The starting design was an antibody Fv modelled against pantetheine-phosphate adenylyltransferase from Mycoplasmoides, with its heavy chain (HC) and light chain (LC) meeting around one of the enzyme's loops. All structures and binding effects here were computed, not measured in experiments.

Target: MKTKKALFAGTFEIFHSGHVDVLLQAAGLFDFVYVAVSYNPYKTNASPIDERLERAQAKIAELKLTNVAVIKNNGFGVICARLNGCQYLVRGIRNVNDVQHELDLATRNQELEPTIRTVLLVAKNELRHTSSTNILTPKK

Starting design: VH: EVQLVQSGAEVKKPGESLRISCKGSGYTFTDAIISWVRQMPGKGLEWMGRIYPGNSRTNYSPSFQGHVTLSADKSISTAYLQWSSLKASDTAIYYCARQVMIRHRVSISWGQGTLVTVSS VL: DIQMTQSPSSLSASVGDRVTITCRASQSINIYVNWYQQKPGKAPKLLIYAVYFLASGVPSRFSGRLSGTDFTLTISSLQPEDFATYYCQQLDEDLYTFGQGTKVEIK

Here is the predicted structure of the unmutated complex.
């Protein structure tokens, strides 16, 4: 019986309820899930990686998930997945705009690591409308 | 269209101070990194440092730390490179470059360069 | 500091030739390596970011590859407009380091 491992990568500036929903789904589908907090020098406004790692670790501990670990990703998520023995990348989608972006990303990842497959998980209906402009913040 | 317009050429003497500018337009100034790159005559590119104008966070190359200061004025969408005391070895062309990642694509826009001549 | 040693320093090639330029990192780094083209009197232009991805508007004859600590830029069929100097740049650990450059001359 082959262990099925997945990697859920992102900036995870704040590990919000949409991320938790996707993680819970992945933890139920795969034998093990890595939450990979990404360093990305092309992105400009992320908090220091150590702070983001600590917050993600605290959130995972709060959820009491026994088949999840938090790691640092210093590169492409798909390379991080290969290095950690994962066969799958997990991404969440909320709406049609997410689908196109995730298909573009999955295509690039497949070119880099053909043996690693992307799994798109649909967020709970009540969480699909969460955005930086919607959640608990007045619309501008 | 994204544009970075740098201040004009400068001729200076060693020991003088100088501030050169890089004015951005066509994008939200606080959403992108501004890097500064030196190119000495006939030589390659050297990264000097970067600034994130949104919070003024800077990172410097060790070769330039303590010698130059990066700053930005959000109200006029302008980044600055400043020397308190120029050296003859500061003679070079200086580029600013705007770096951003939008939807998994990296975009870099460059200023036209500012020639600084420091004659000993 | 991470150093990027670029080779060759210059080369001459004919239109249609396959050209390969290598940058070797002084230590193991990740995939945050850019390639730039610079023509005389002009600012640099981004060709490739994160080892593999073409910047907008860059022709498909340009490609990048990683093997160990060696990062390569390949021009599959050199064109007259490819006469330029090429630079790699690594962006790991928030210290961005350029290679020394490779001048490509068209015969």
């Amino acid at each position: 019986m082959k262990t099925k491992k997945a990697l859920f990568a992102g900036t995870f500036e704040i590990f919000h309820s949409g991320h938790v929903d996707v993680l819970l789904q992945a933890a139920g589908l795969f034998d093990f899930v890595y939450v990979a907090v990404s360093y990305n020098p092309y992105k400009t406004n992320a908090s220091p990686i150590d702070e983001r790692l600590e917050r993600a670790q605290a959130k995972i501990a709060e959820l009491k998930l026994t088949n999840v670990a938090v790691i640092k990703n210093n590169g492409f998520g798909v390379i991080c997945a290969r290095l950690n023995g994962c066969q799958y990348l997990v991404r969440g989608i909320r709406n049609v705009n997410d689908v196109q972006h995730e298909l573009d990303l999955a295509t690039r990842n497949q070119e880099l690591e053909p043996t690693i497959r992307t799994v798109l998980l649909v967020a709970k209906n009540e969480l699909r409308h969460t955005s930086s402009t919607n959640i608990l913040t007045p619309k501008k | 269209e994204v544009q970075l317009v740098q201040s004009g050429a400068e001729v200076k003497k060693p020991g003088e101070s100088l501030r050169i500018s890089c004015k951005g337009s066509g994008y939200t100034f606080t959403d992108a990194i501004i890097s500064w790159v030196r190119q000495m005559p006939g030589k390659g590119l050297e990264w000097m440092g970067r600034i994130y104008p949104g919070n003024s966070r800077t990172n410097y190359s060790p070769s330039f730390q303590g010698h130059v200061t990066l700053s930005a004025d959000k109200s006029i969408s302008t980044a600055y490179l400043q020397w308190s005391s120029l050296k003859a070895s500061d003679t070079a062309i200086y580029y600013c470059a705007r770096q951003v990642m939008i939807r998994h694509r990296v975009s870099i826009s460059w200023g036209q360069g500012t020639l600084v001549t420091v004659s000993s | 500091d991470i150093q990027m040693t670029q080779s060759p320093s210059s080369l001459s090639a004919s239109v249609g030739d396959r050209v390969t330029i290598t940058c070797r990192a002084s230590q193991s780094i990740n995939i945050y390596v850019n390639w730039y083209q610079q023509k005389p009197g002009k600012a640099p232009k981004l060709l490739i970011y994160a080892v593999y991805f073409l910047a907008s508007g860059v022709p498909s004859r340009f490609s990048g590859r990683l093997s160990g600590t060696d990062f390569t830029l390949t021009i599959s069929s050199l064109q007259p407009e490819d006469f330029a100097t090429y630079y790699c740049q690594q962006l790991d650990e928030d210290l961005y380091t350029f290679g020394q450059g490779t001048k490509v001359e068209i015969k």

Both chains touched the target's loop from Tyr39 to Asn45. The LC also covered Asn74 to Phe76, while CDR-H3 reached helical His101 and Arg108. Numbering runs sequentially along each chain, and residues without an HC or LC label belong to the target.

The first mutant combined HC alanine 32 to leucine, HC valine 106 to isoleucine and LC asparagine 34 to tyrosine. The starting design remained the better predicted binder by far. HC Ala32 had only grazed Thr44, but HC Val106 and LC Asn34 had both rested against Tyr42, the latter with a hydrogen bond. Larger side chains may have crowded that ring, though no reliable pose emerged to show it.

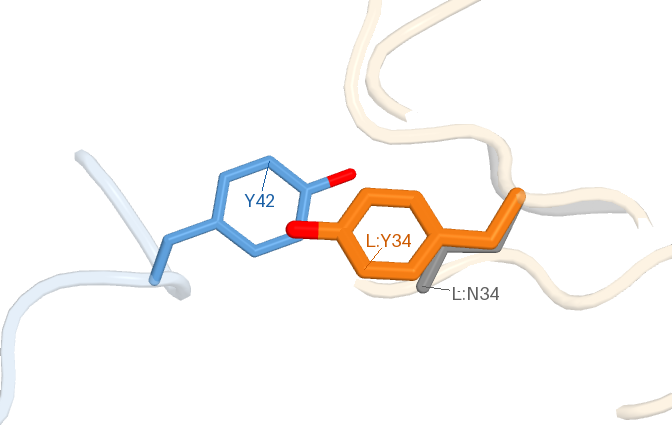
LC asparagine 34 to tyrosine, overlaid on the earlier pose beside Tyr42, with the old side chain gray, the new one orange and the target blue. In every panel, a dashed line is a polar contact in that particular model; only those that persist from model to model count as bonds in the text.

With LC tyrosine 32 to lysine and LC asparagine 34 to tryptophan, the predicted grip loosened sharply. LC Tyr32 had bridged two target loops, hydrogen-bonding to the backbones of Tyr39 and Gly75. Again the pose was uncertain, so either the lost ring or the added bulk could have been responsible.

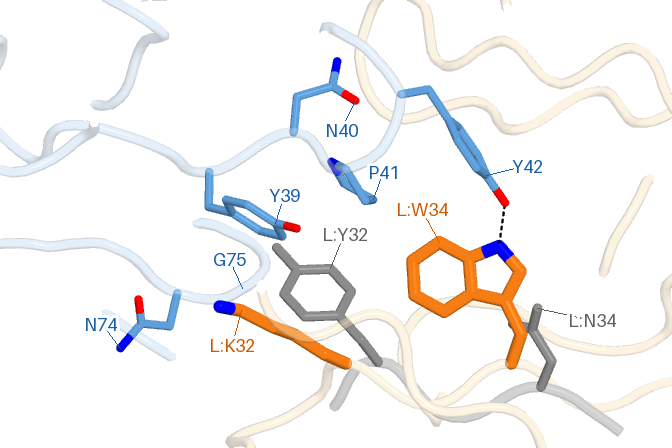
LC tyrosine 32 to lysine and asparagine 34 to tryptophan, with Tyr39, Tyr42 and Gly75.

As far as predicted binding went, HC histidine 104 to glutamine with LC phenylalanine 53 to aspartate was about neutral. The glutamine hydrogen-bonded to His101 instead of Arg108, while the aspartate gave up aromatic packing against Phe76 and Arg108. Gains and losses may have cancelled, and neither mutation was kept.

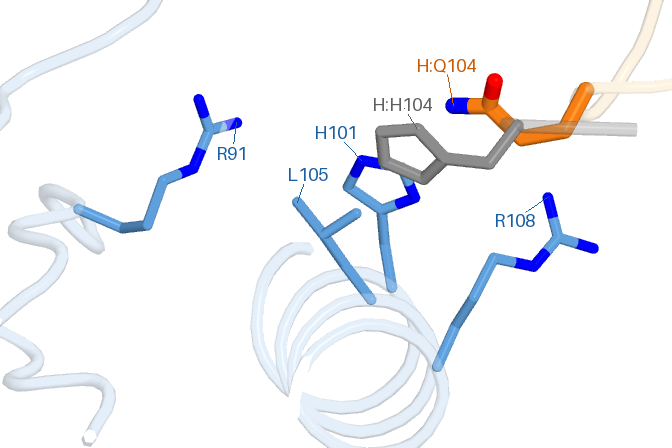
HC histidine 104 to glutamine, with His101 and Arg108.

HC tyrosine 52 to glycine was favorable for predicted binding, and this mutant became the working design. The CDR-H2 ring had leaned on Asn45. Without it, HC Arg50 and HC Asn55 hydrogen-bonded to that residue, suggesting that glycine made room for better-suited polar partners.

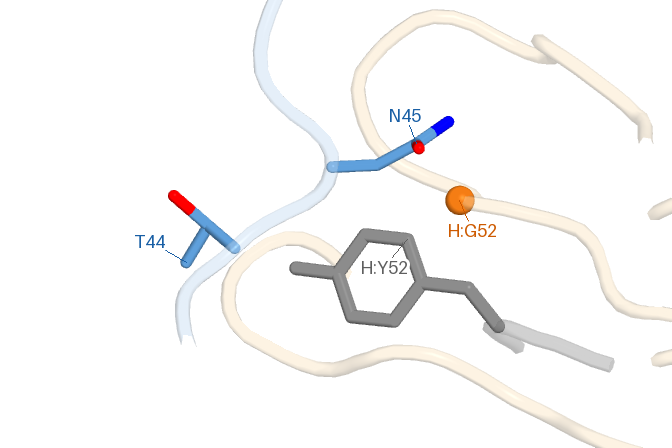
HC tyrosine 52 to glycine, with Thr44 and Asn45.

Consider LC tyrosine 32 to serine. It helped modelled binding and was carried forward. The small hydroxyl side chain traded the ring's broad contacts for a hydrogen bond to Asn74. The pose shifted, bringing HC Ile33 onto Tyr42 and letting HC Asn55 bond to Thr44, which may have repaid the loss.

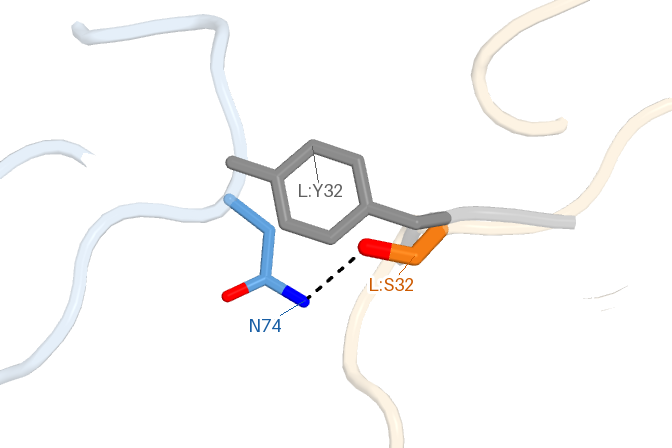
LC tyrosine 32 to serine, overlaid in the new pose beside Asn74.

When LC isoleucine 31 to leucine went ahead, the working design stayed the better predicted binder. This CDR-L1 position kept Ile79 but lost Phe76, and LC Asp94 lost its hydrogen bonds to Tyr39. Moving a side-chain branch apparently disturbed the fit in this setting.

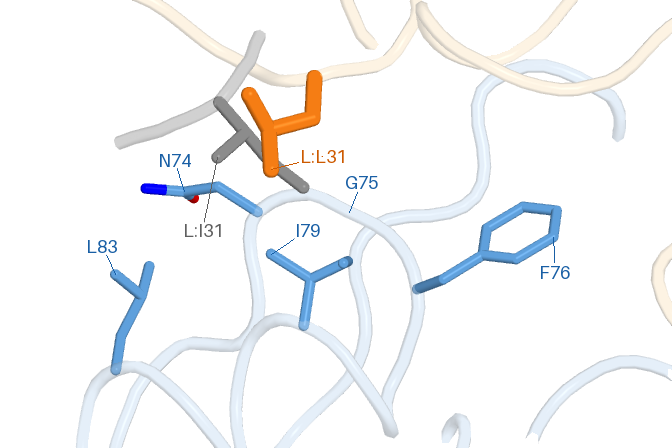
LC isoleucine 31 to leucine, with Phe76 and Ile79.

With LC isoleucine 31 to leucine and LC serine 32 to tyrosine together, the predicted grip tightened, and both were kept. LC Leu31 touched Ile79 and made a backbone hydrogen bond with Asn74. The restored tyrosine again bonded to Tyr39 and Gly75 while lying against Pro41, Tyr42 and Phe76. Leucine had hurt beside serine, so its value seemed to depend on its neighbor.

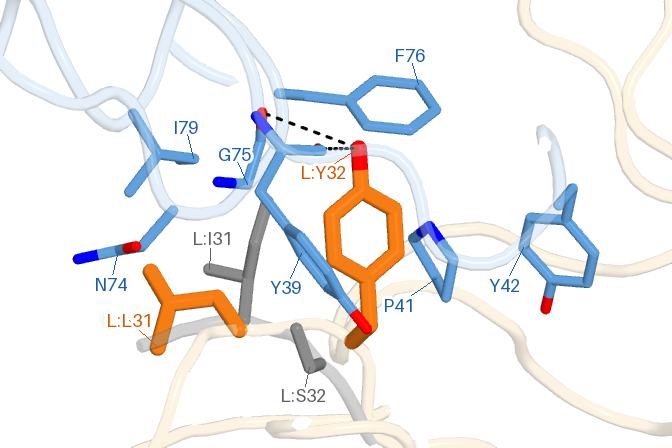
LC isoleucine 31 to leucine and serine 32 to tyrosine, overlaid in the new pose with Tyr39, Tyr42, Asn74 and Ile79.

For computed binding, HC arginine 105 to proline was detrimental. The CDR-H3 arginine had formed a salt bridge with Asp104 and lain against Arg108 despite their like charges. Proline held no lasting contact, and the pose moved. Both the missing charge and a constrained backbone were plausible causes.

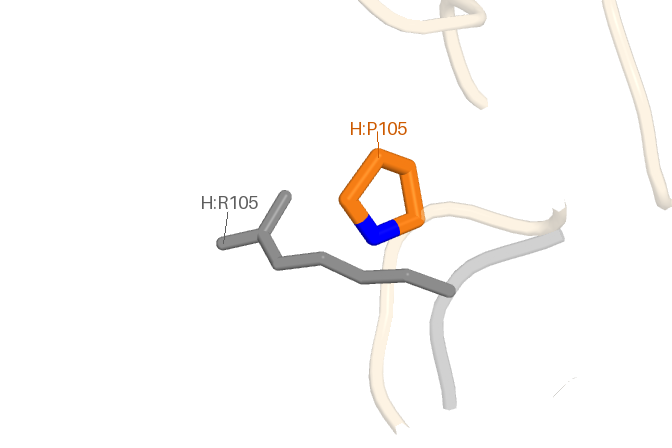
HC arginine 105 to proline, overlaid in the new pose, with no target residue near enough to draw.

The combination of HC arginine 103 to proline, HC histidine 104 to aspartate and LC glutamate 93 to leucine was roughly neutral for predicted binding and was set aside. In a shifted pose, the proline lost His101, the aspartate added a hydrogen bond to the Gly77 backbone, and the leucine settled against Tyr39 and Pro41. Meanwhile LC Leu91 lost its bond to Tyr39, so contacts seemed merely redistributed.

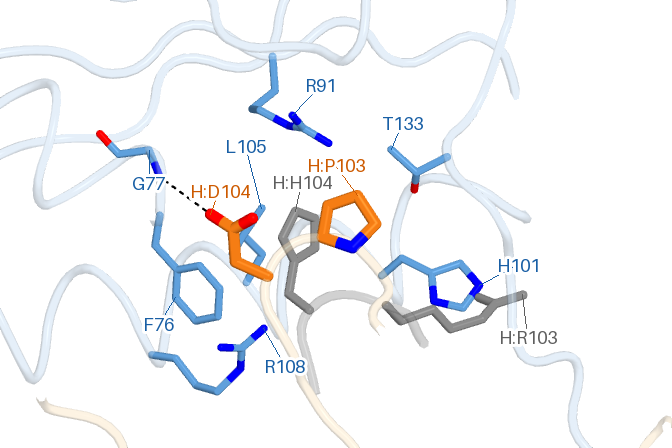
HC arginine 103 to proline and histidine 104 to aspartate, with Gly77, His101 and Arg108.

Consider LC leucine 31 to proline. It hurt predicted binding badly. The position now touched Phe76 but lost Ile79 and the backbone bond with Asn74. Proline lacks an amide hydrogen and restricts backbone shape, either of which could have unsettled CDR-L1.

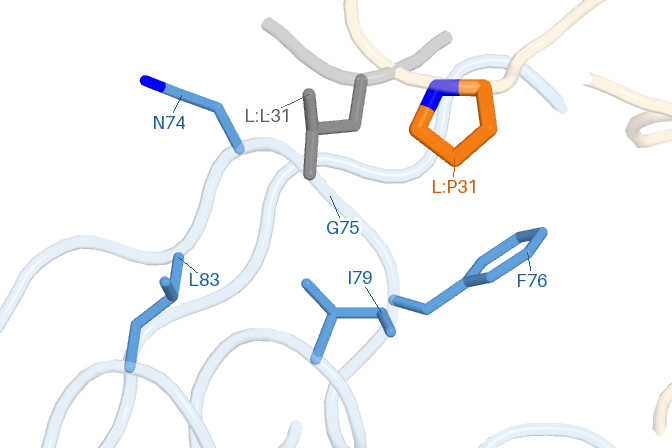
LC leucine 31 to proline, with Asn74, Phe76 and Ile79.

When HC arginine 105 to lysine, LC leucine 31 to isoleucine and LC tyrosine 52 to phenylalanine went in together, the working design remained the better predicted binder. Lysine did not keep the Asp104 salt bridge, isoleucine lost the Asn74 backbone bond, and phenylalanine exchanged Ile79 for Phe76. Each looked conservative, and none could be blamed alone.

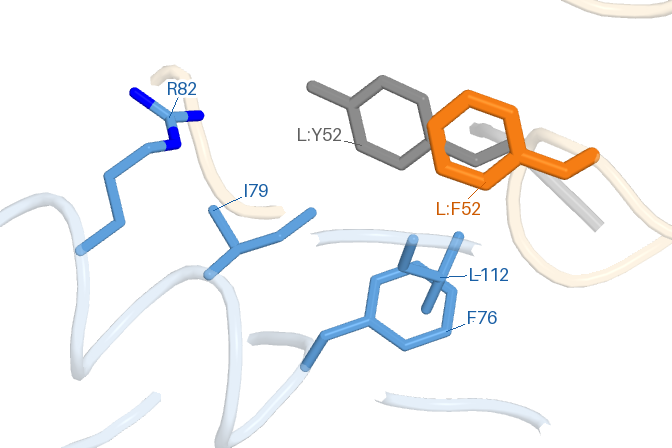
LC tyrosine 52 to phenylalanine, with Phe76, Ile79 and Leu112.

With HC arginine 103 to tyrosine and LC leucine 31 to valine, the modelled grip neither tightened nor loosened appreciably. The tyrosine retained a hydrogen bond to His101 and spread across Asp104, Leu105 and Arg108. The valine preserved the Asn74 bond but lost Ile79, perhaps offsetting that gain. Neither was adopted.

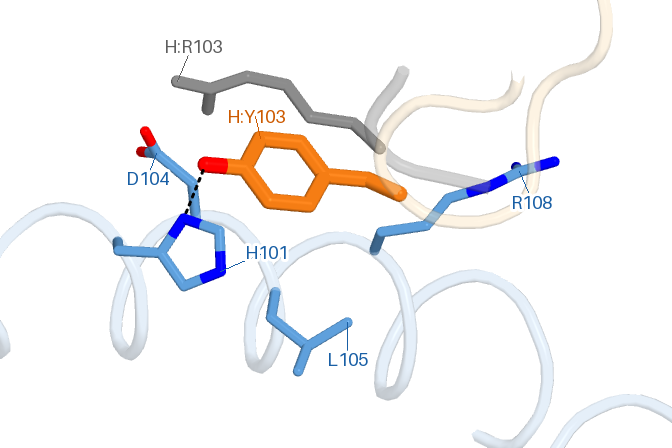
HC arginine 103 to tyrosine, overlaid in the new pose with His101, Asp104, Leu105 and Arg108.

As for predicted binding, LC phenylalanine 53 to tyrosine was about neutral and was not kept. The CDR-L2 ring still met Phe76 and Leu112, adding Ile79 and a hydrogen bond to Glu113. However, LC Leu31 lost Ile79 and LC Tyr52 lost Leu112, as though these residues were competing for one surface.

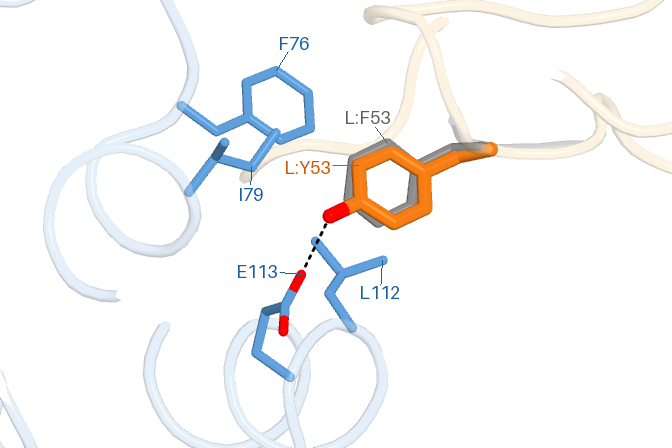
LC phenylalanine 53 to tyrosine, overlaid in the new pose with Phe76, Ile79, Leu112 and Glu113.

HC isoleucine 102 to threonine was essentially neutral for computed binding, leaving the working design unchanged. Neither side chain consistently reached the target, which probably explained the tolerance for a more polar residue.

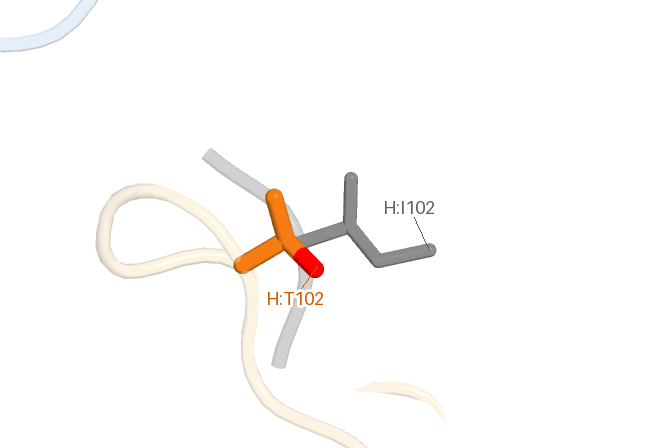
HC isoleucine 102 to threonine, overlaid in the new pose, with no target residue near enough to draw.

Consider HC isoleucine 33 to leucine, HC methionine 101 to glutamate and LC tyrosine 52 to proline. Together they helped predicted binding and joined the working design. The leucine kept Thr44 but left Tyr42, and the proline kept Leu112 but left Ile79. The glutamate lost methionine's contact with Phe76 and gained a backbone-to-backbone hydrogen bond with Tyr42. As the pose shifted, HC Gln99 bonded to the Pro41 backbone and LC Ile29 reached Leu83. The benefit may have come from this reseating, but no single mutation could take the credit.

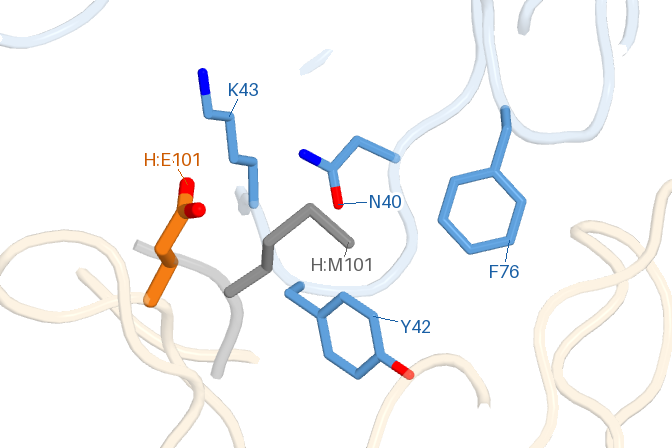
HC methionine 101 to glutamate, with Tyr42, Lys43 and Phe76.

When LC asparagine 30 to tyrosine went ahead, the working design was by far the better predicted binder. The asparagine had hydrogen-bonded to Asn73 and the Phe76 backbone while nestling against Gly75 and Ile79. Tyrosine retained only Ile79, suggesting that a bulky ring could not stand in for the compact amide.

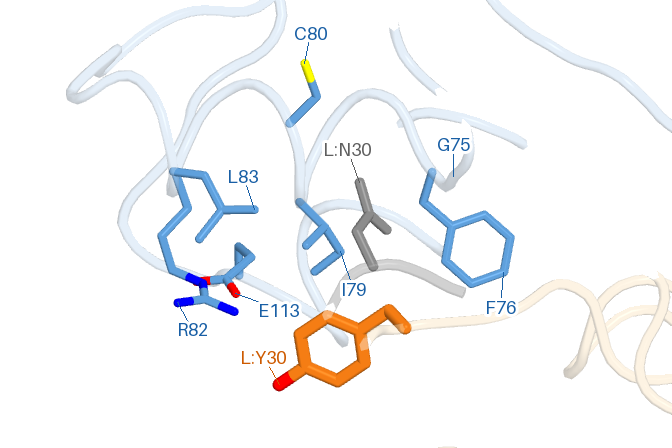
LC asparagine 30 to tyrosine, with Gly75, Phe76 and Ile79.

The best design overall carried HC Leu33, HC Gly52, HC Glu101, LC Leu31 and LC Pro52. It was predicted to bind far better than the start, with a confidently modelled interface.

Final design: VH: EVQLVQSGAEVKKPGESLRISCKGSGYTFTDALISWVRQMPGKGLEWMGRIGPGNSRTNYSPSFQGHVTLSADKSISTAYLQWSSLKASDTAIYYCARQVEIRHRVSISWGQGTLVTVSS VL: DIQMTQSPSSLSASVGDRVTITCRASQSINLYVNWYQQKPGKAPKLLIYAVPFLASGVPSRFSGRLSGTDFTLTISSLQPEDFATYYCQQLDEDLYTFGQGTKVEIK

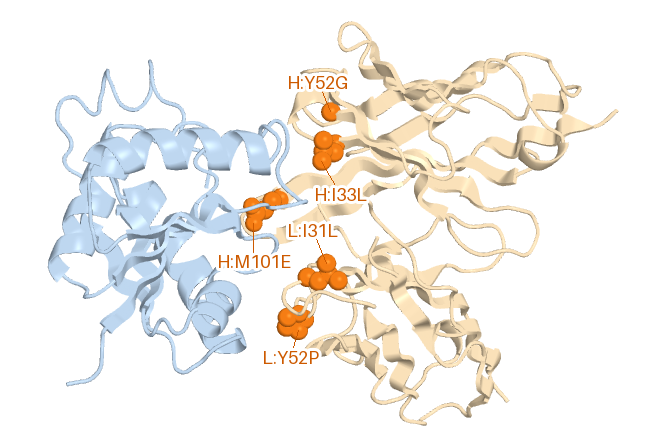
The final complex, with the target pale blue, the binder pale orange and side chains that differ from the start as orange spheres.

The predictions favored a binder that surrounded Pro41 and Tyr42 while holding the Asn73 to Phe76 loop. That meant compact hydrogen-bonding amides at LC Asn30 and LC Asn34, nonpolar packing from HC Val106 and LC Leu91, and bonds to the target's backbone from HC Gln99 and HC Glu101. LC positions 31 and 32 were best chosen as a pair: serine beat tyrosine beside isoleucine, but leucine with tyrosine beat both. Near Asn45, glycine was preferred to a ring at HC position 52. Along the helix, LC Tyr49 and HC His104 bonded to Arg108, and LC Phe53 covered Leu112.

The tested changes at HC positions 102 to 104 and LC position 53 were tolerated without predicted gain. The predictions argued against proline at LC position 31 and tyrosine at LC position 30. They also disfavored every mutant that replaced HC Arg105 or put a large aromatic at LC position 34, although those aromatics were only tried alongside other mutations.